Target, an IS30 family transposase from Halanaerobiales: MVYGRYKKTNKSKQKEKESTKRRKEGRKISDRPKEADKRSEIGHWEMDLVEGRKGKDEPFLLVLTERYSRKEIIELIPNKTQESVIKGLDRVERRIGVRKFRDLFKTITTDNGKEFYDYEGIETSFTGSDISRTSQYYADAYCSWQRGSNENLNKMIRRFLPKGSSFKNISRNEVKRIERWINNYPRKMFGFKNANYIFEEQLKAA

Starting binder, a nanobody (VHH) of 113 residues: QVQLQESGGGLVQAGGSLRLSCAASGNIFSLGFMGWYRQAPGKEREFVAAIFINGDTDYADSVKGRFTISRDNAKNTVYLQMNSLKPEDTAVYYCASGAKDYWGQGTQVTVSS

Computed backbone of the complex, before any changes:
Amino acid sequence: MVYGRYKKTNKSKQKEKESTKRRKEGRKISDRPKEADKRSEIGHWEMDLVEGRKGKDEPFLLVLTERYSRKEIIELIPNKTQESVIKGLDRVERRIGVRKFRDLFKTITTDNGKEFYDYEGIETSFTGSDISRTSQYYADAYCSWQRGSNENLNKMIRRFLPKGSSFKNISRNEVKRIERWINNYPRKMFGFKNANYIFEEQLKAA
Amino acid sequence: QVQLQESGGGLVQAGGSLRLSCAASGNIFSLGFMGWYRQAPGKEREFVAAIFINGDTDYADSVKGRFTISRDNAKNTVYLQMNSLKPEDTAVYYCASGAKDYWGQGTQVTVSS
Repeated sequence: MVYGRYKKTNKSKQKEKESTKRRKEGRKISDRPKEADKRSEIGHWEMDLVEGRKGKDEPFLLVLTERYSRKEIIELIPNKTQESVIKGLDRVERRIGVRKFRDLFKTITTDNGKEFYDYEGIETSFTGSDISRTSQYYADAYCSWQRGSNENLNKMIRRFLPKGSSFKNISRNEVKRIERWINNYPRKMFGFKNANYIFEEQLKAA
Repeated sequence: QVQLQESGGGLVQAGGSLRLSCAASGNIFSLGFMGWYRQAPGKEREFVAAIFINGDTDYADSVKGRFTISRDNAKNTVYLQMNSLKPEDTAVYYCASGAKDYWGQGTQVTVSS
């Protein structure tokens, strides 16, 4: 299988049962490195899904937001499932490259949504390597502020895709255009520098 | 391909008003957000205001309450209404697309004391 997950229909069913059980065994936000809490270095991301119009067969946006720079990476995924989340993250890893992804995605923090329960799938490279591609942490239940400004993370997307918009006819190229707009928008908190600038400047300093 | 053309600049006394226009040759909505920037002599170009597809707006602190960005989708035009102008507002004002893919030529605003 191209994605290295061929027996995934049988293994993914078993893996989903195991990941549901293992959600309680996953890392909590209190175990996350202090650098992520302080927003003091590149490499600590929040991952969430953004819903458009409610409805059957509506796709979702998988959104990764880097806590220091506010840089966003956005992927279009077909549904709100563990498999789709993992495939979306695999696509990001394929595009960035295995070693670079590992270097840039030190942590990923999510809420406790069922779509994020397969922490082994999230932490395992699409190559199947024994070396984890990231470390996932779960926010405390009902404590959305622990993930930082989750409302602020999605606010920029809503400026381009207002609430209730259908994602059925949005292409991956259009999603990448929106991602570019968000990352090039001058941010008041950064003296009107954009997220891409802040991200790249921190990479140079490292 | 989109082209942006600014107009409406000029000389005005402190306390006065000007309205800048930015006409686009293509669909404004395809540009994500539209913004105004300005550059005074010897300084870097700085953000002034932006308007998004959903109608949200943002302003630099130095102009908030005095400047208003708006748009007319039927005319493919973005406006910057500048009230209570100060000598510090003297600059070349540029209209730009959100991704900085397209810039206008600029229009001079000079505010005399």

The site on the target combines helical residues, including R159, F160 and W181, with loop residues such as Y185, P186, K188 and F192. It offers both aromatic surface and positive charge. The nanobody meets it mainly through CDR2, along with CDR1, CDR3 and part of the framework. Residues are numbered sequentially along each chain, without an antibody numbering scheme.

All structures and outcomes here are computed predictions, and none has been checked by experiment. Each design makes substitutions in the incumbent, the best binder so far, and is compared with it. The starting nanobody is the first incumbent.

## Design 1: F52Y

Binder F52, in CDR2, packs against target M156, R159, F160 and Y185. F52Y adds a hydroxyl to the tip of its ring.

Predicted binding is far weaker, and the model cannot place the nanobody with confidence. The likely reason is that this snug, largely nonpolar spot has neither room nor a hydrogen-bond partner for the hydroxyl.

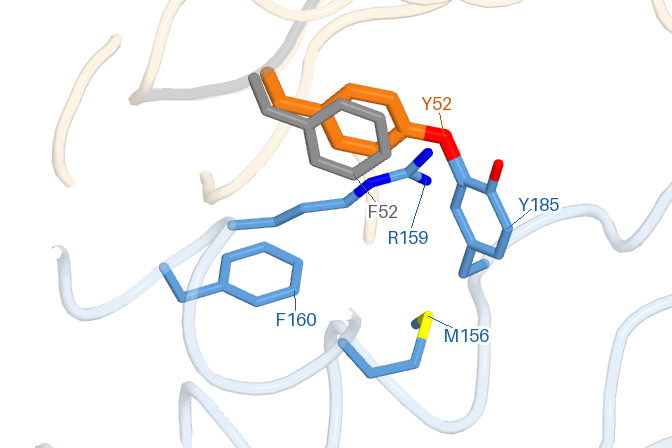
F52Y beside target M156, R159, F160 and Y185, with the old side chain gray, the new one orange and target residues blue. Here and below, any dashes link polar atoms that lie close in one sampled model; the discussion ignores those that don't recur across predictions.

## Design 2: L31F/A50T/F52Y

Binder L31, in CDR1, only grazes target W181. In CDR2, A50 rests against target Y185, and F52 fills the spot just described.

By the model, this design is much less likely to bind, and no reliable pose emerges. F52Y does as much harm alone, so the result says little about the other two substitutions.

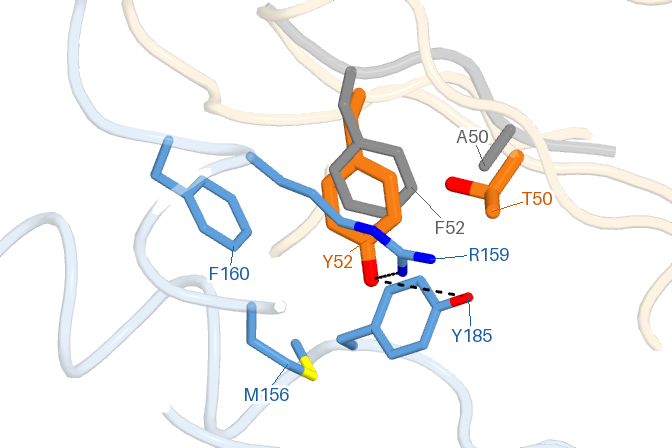
F52Y and A50T with target M156, R159, F160 and Y185.

## Design 3: L31I

L31I moves the branch point of the binder side chain that brushes target W181, keeping its size and hydrophobicity.

Predicted binding is essentially unchanged, and the incumbent stays. I31 touches the tryptophan just as lightly, which suggests that the exact shape matters little here.

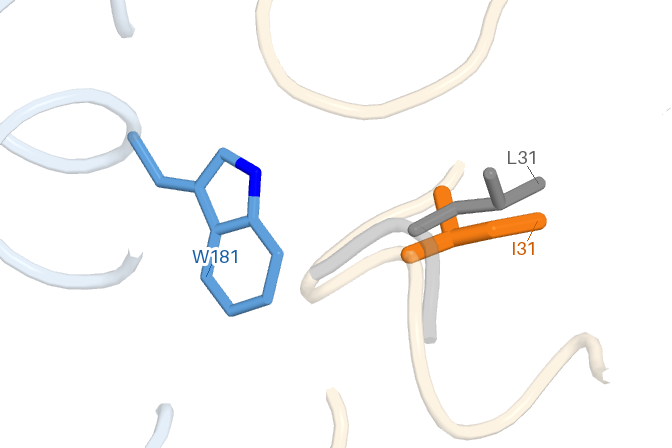
L31I next to target W181.

## Design 4: A99G

Binder A99, in CDR3, has only slight contact with target R180 and W181. A99G removes its methyl group.

The model rates the two about equally likely to bind, so A99 is kept. G99 lightly touches target N184 instead. The methyl apparently contributes little.

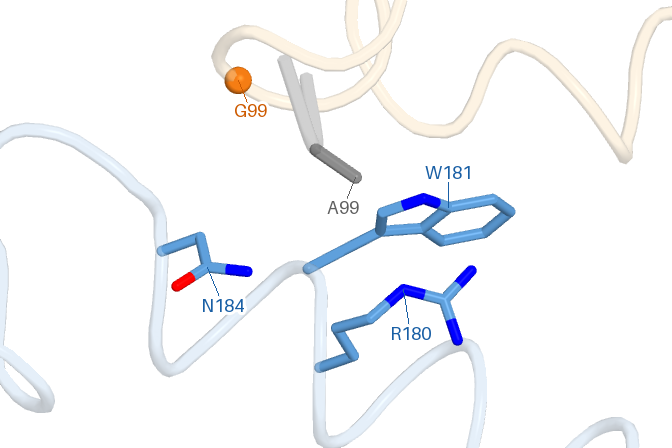
A99G with target R180, W181 and N184.

## Design 5: D58W

Binder D58, in CDR2, forms a salt bridge with target R159 and both hydrogen-bonds to and packs against target Y185. D58W puts a large aromatic ring in its place.

The predicted binding weakens sharply, leaving no trustworthy pose. Tryptophan cannot supply the salt bridge, and its bulk may also crowd a site suited to a small carboxylate.

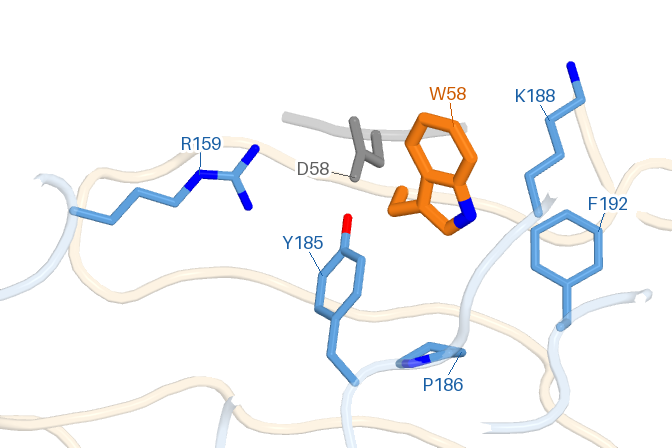
D58W with target R159, Y185, P186, K188 and F192.

## Design 6: A99F

A99F places a phenyl ring where the binder's alanine skims target R180 and W181.

This design is less likely to bind, by the model. F99 does pack against target W181, but binder F33 loses its contact with target P186. The ring may nudge the nanobody out of its seat, so a new contact can cost more than it brings.

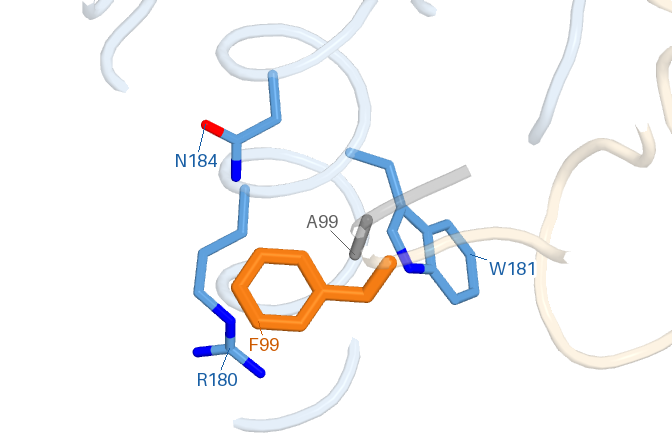
A99F with target R180, W181 and N184.

## Design 7: D58H

D58H offers a smaller, more polar ring than tryptophan at the binder position that engages target R159 and Y185.

Again predicted binding is much weaker, with no dependable pose. Histidine can form hydrogen bonds but lacks a negative charge. Together, the two replacements point to a need for the carboxylate, though both also add bulk.

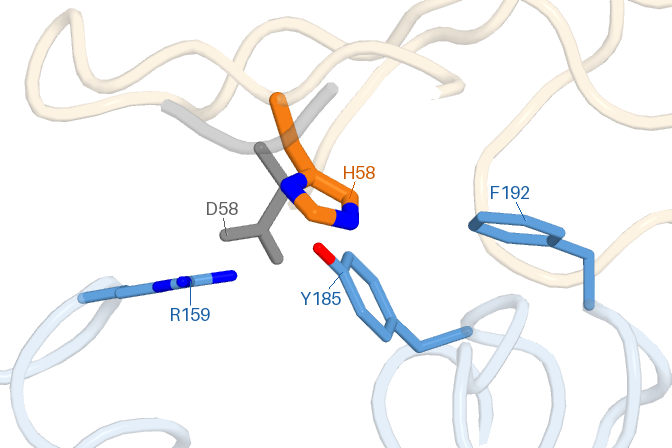
D58H with target R159, Y185 and F192.

## Design 8: G32T/F52K/D56E

Binder G32, in CDR1, lies at the edge of target F160 and W181, while F52 sits in its hydrophobic spot. D56, in CDR2, packs against target R159 and forms a salt bridge with it.

The model finds binding far less likely and settles on no pose. Lysine would bring positive charge into nonpolar surroundings next to target R159, making it a plausible culprit. The added bulk at 32 or the longer acid at 56 could also contribute.

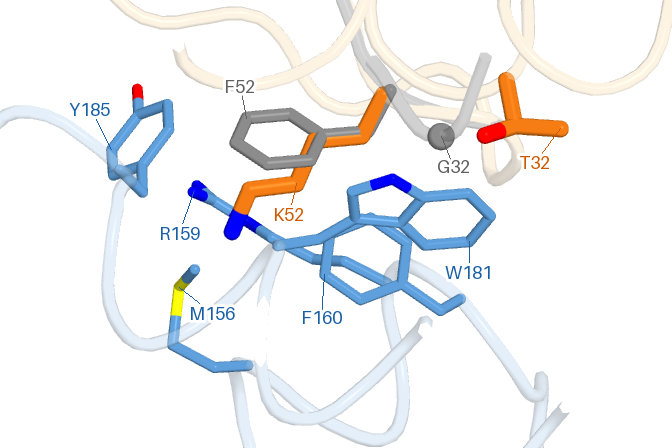
F52K and G32T, with the variant laid onto the earlier design's pose, near target M156, R159, F160, W181 and Y185.

## Design 9: D56N

D56N keeps the approximate shape of the binder aspartate paired with target R159 but removes its charge.

Predicted binding is weaker. N56 makes only a glancing contact with the arginine, and the salt bridge is gone. Since size hardly changes, the charge is probably what counts.

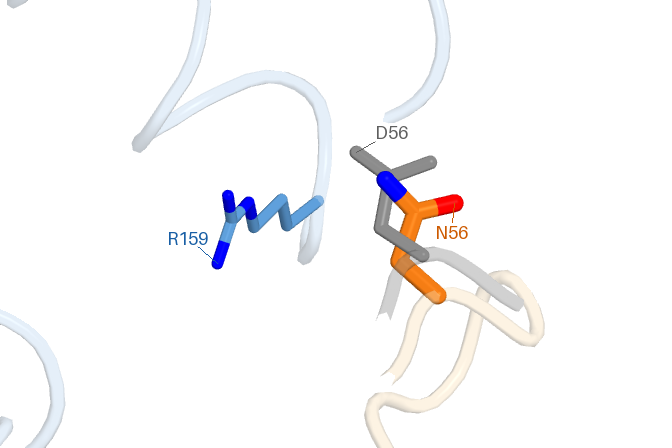
D56N beside target R159.

## Design 10: I53S/A99M/K100P

Binder I53, in CDR2, packs against target F160. In CDR3, A99 skims target R180 and W181, and K100 just reaches target N194.

A large drop in predicted binding follows, and the pose becomes uncertain. Serine gives up hydrophobic surface, methionine adds bulk where phenylalanine did poorly, and proline constrains the backbone. Any of these could be responsible.

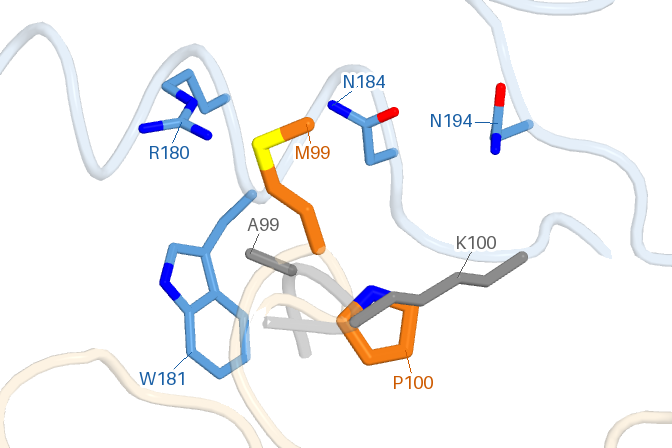
A99M and K100P with target R180, W181, N184 and N194.

## Design 11: S30I/F52Y/G98A

Binder S30, in CDR1, lightly touches target R177 and W181, and G98, in CDR3, does the same with target N184. F52 again exchanges its packed ring for tyrosine.

This combination is far less likely to bind, by the model, which yields no convincing complex. F52Y is enough to account for that, and its companions do not rescue it.

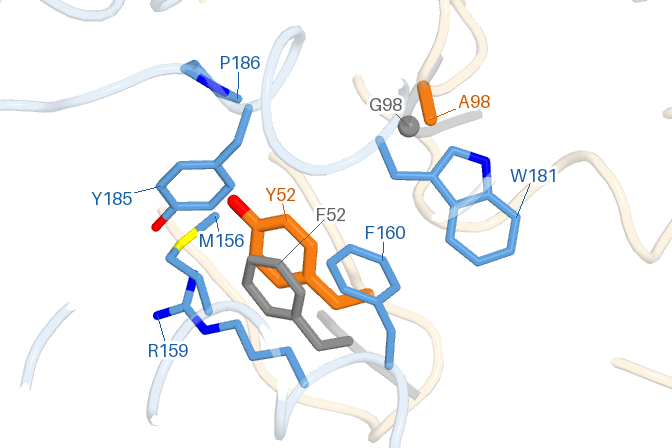
F52Y and G98A with target M156, R159, F160, W181, Y185 and P186.

## Design 12: S30T/G32A/D56G

Binder S30 and G32 both border target W181, and each gains a methyl group. D56 loses the side chain that pairs with target R159.

Predicted binding falls steeply, and the nanobody has no assured placement. Losing the salt bridge probably contributes, as with D56N. The larger drop may reflect glycine's flexibility or the CDR1 substitutions, which this design cannot separate.

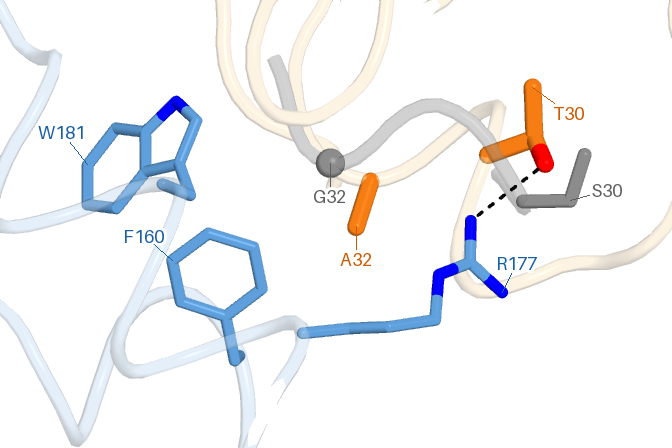
G32A and S30T with target F160, R177 and W181.

## Design 13: F52L

F52L puts a smaller, branched hydrocarbon in place of the binder ring that lies against target M156, R159, F160 and Y185.

Predicted binding is stronger, and this design becomes the incumbent. L52 still packs against target R159, F160 and Y185, but no longer M156. Binder D56 stops packing against target R159 while keeping the salt bridge.

These losses do not explain the gain. Leucine may simply fit a tight nonpolar space more comfortably, which would also agree with tyrosine's poor showing.

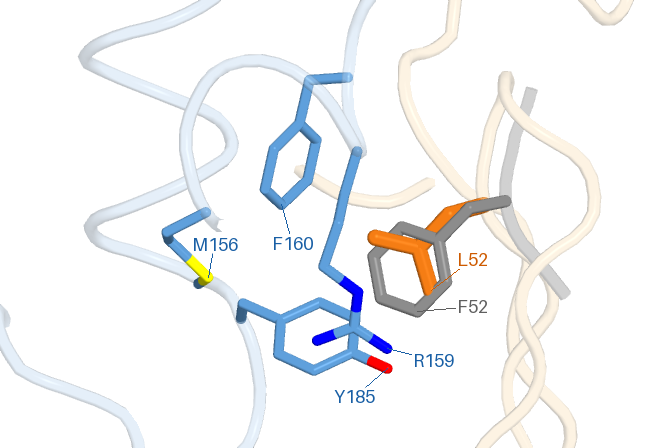
F52L with target M156, R159, F160 and Y185.

## Design 14: F29W/S30R/L31M

In the incumbent, which now carries F52L, CDR1 residues F29 and S30 graze target W181. Binder L31 makes a backbone hydrogen bond to the same tryptophan.

The model makes this design more likely to bind, and all three substitutions are carried forward. Each new residue touches target W181 only lightly, and W29 also brushes target P162. The hydrogen bond at 31 disappears, and binder D58 no longer packs against target Y185. The contacts leave the improvement unexplained, and no single substitution can take the credit.

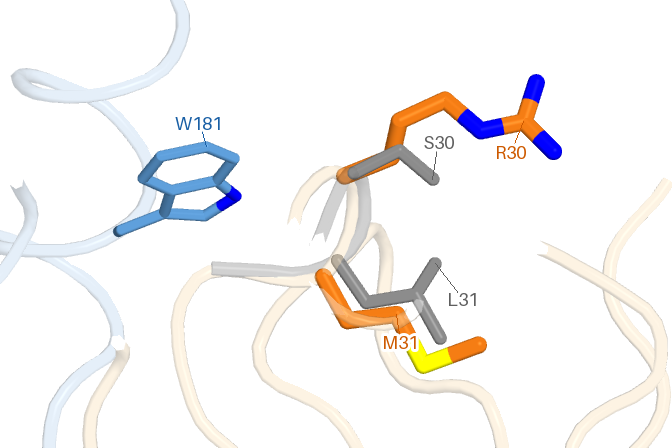
S30R and L31M near target W181.

## Design 15: F33I/L52Q/D56W

Binder F33, in CDR1, now spreads across target F160, W181, N184, Y185 and P186. L52 packs against target R159, F160 and Y185, and D56 holds its salt bridge to that arginine.

Binding is predicted to be far weaker, with no credible pose. The design shrinks a central ring, makes a hydrophobic position polar and removes a useful charge. Each is a plausible cause, and their shares are unknown.

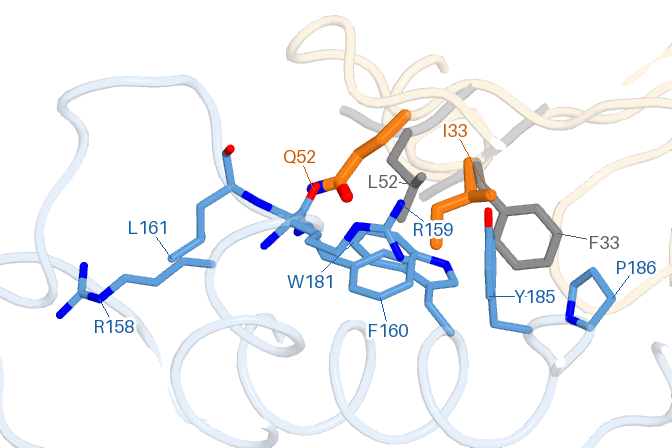
F33I and L52Q, with the variant laid onto the earlier design's pose, near target R158, R159, F160, L161, W181, Y185 and P186.

## Design 16: M31F

M31F replaces the binder's flexible methionine, in faint contact with target W181, with a rigid ring.

Predicted binding holds about level, so the incumbent keeps M31. F31 restores the backbone hydrogen bond to target W181, and binder D58 packs against target Y185 again. Neither contact appears decisive, and position 31 once more seems tolerant.

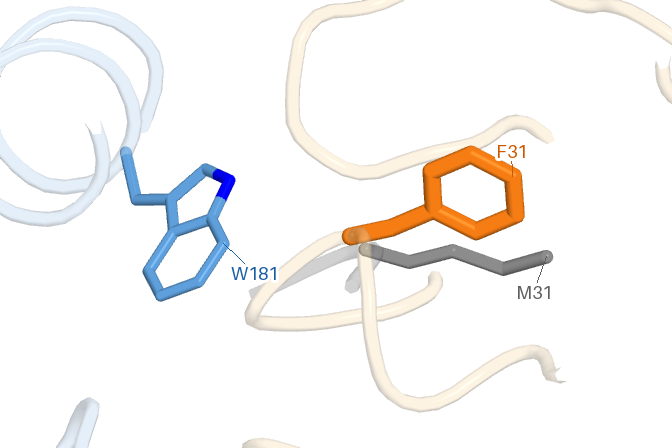
M31F next to target W181.

## The resulting nanobody

The best design overall is design 14, which carries F29W/S30R/L31M/F52L. Its predicted binding is far stronger than that of the start, and its modelled interface is confident.

Final sequence: QVQLQESGGGLVQAGGSLRLSCAASGNIWRMGFMGWYRQAPGKEREFVAAILINGDTDYADSVKGRFTISRDNAKNTVYLQMNSLKPEDTAVYYCASGAKDYWGQGTQVTVSS

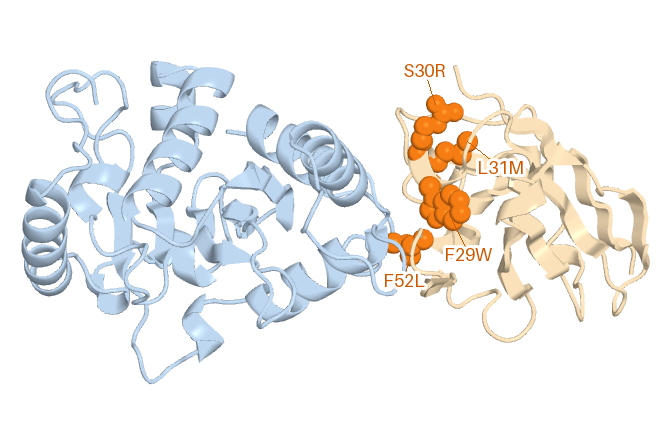
The whole final complex, with the target pale blue, the binder pale orange and side chains that differ from the start as orange spheres.

The predictions favor a hydrophobic core over target F160, Y185 and P186, supplied by binder F33, F47, A50, L52 and I53. Of these, only position 52 was varied alone: leucine does better than phenylalanine, and tyrosine does much worse.

Around that core, they favor acids facing the target's positive charges. Binder D56 and D58 both pair with target R159, and D58 also hydrogen-bonds to target Y185. The backbone hydrogen bond from binder N54 to target R159 and the salt bridge from binder D61 to target K188 are present in both the starting and final designs, though neither was tested.

At the rim near target W181, the predictions accept several hydrophobic residues at binder position 31, favor W29, R30 and M31 as a set, and prefer alanine or glycine to phenylalanine at 99. The changes to avoid are a polar group at 52, loss of the negative charge at 56 or 58, and extra bulk that gains a rim contact at the expense of the core.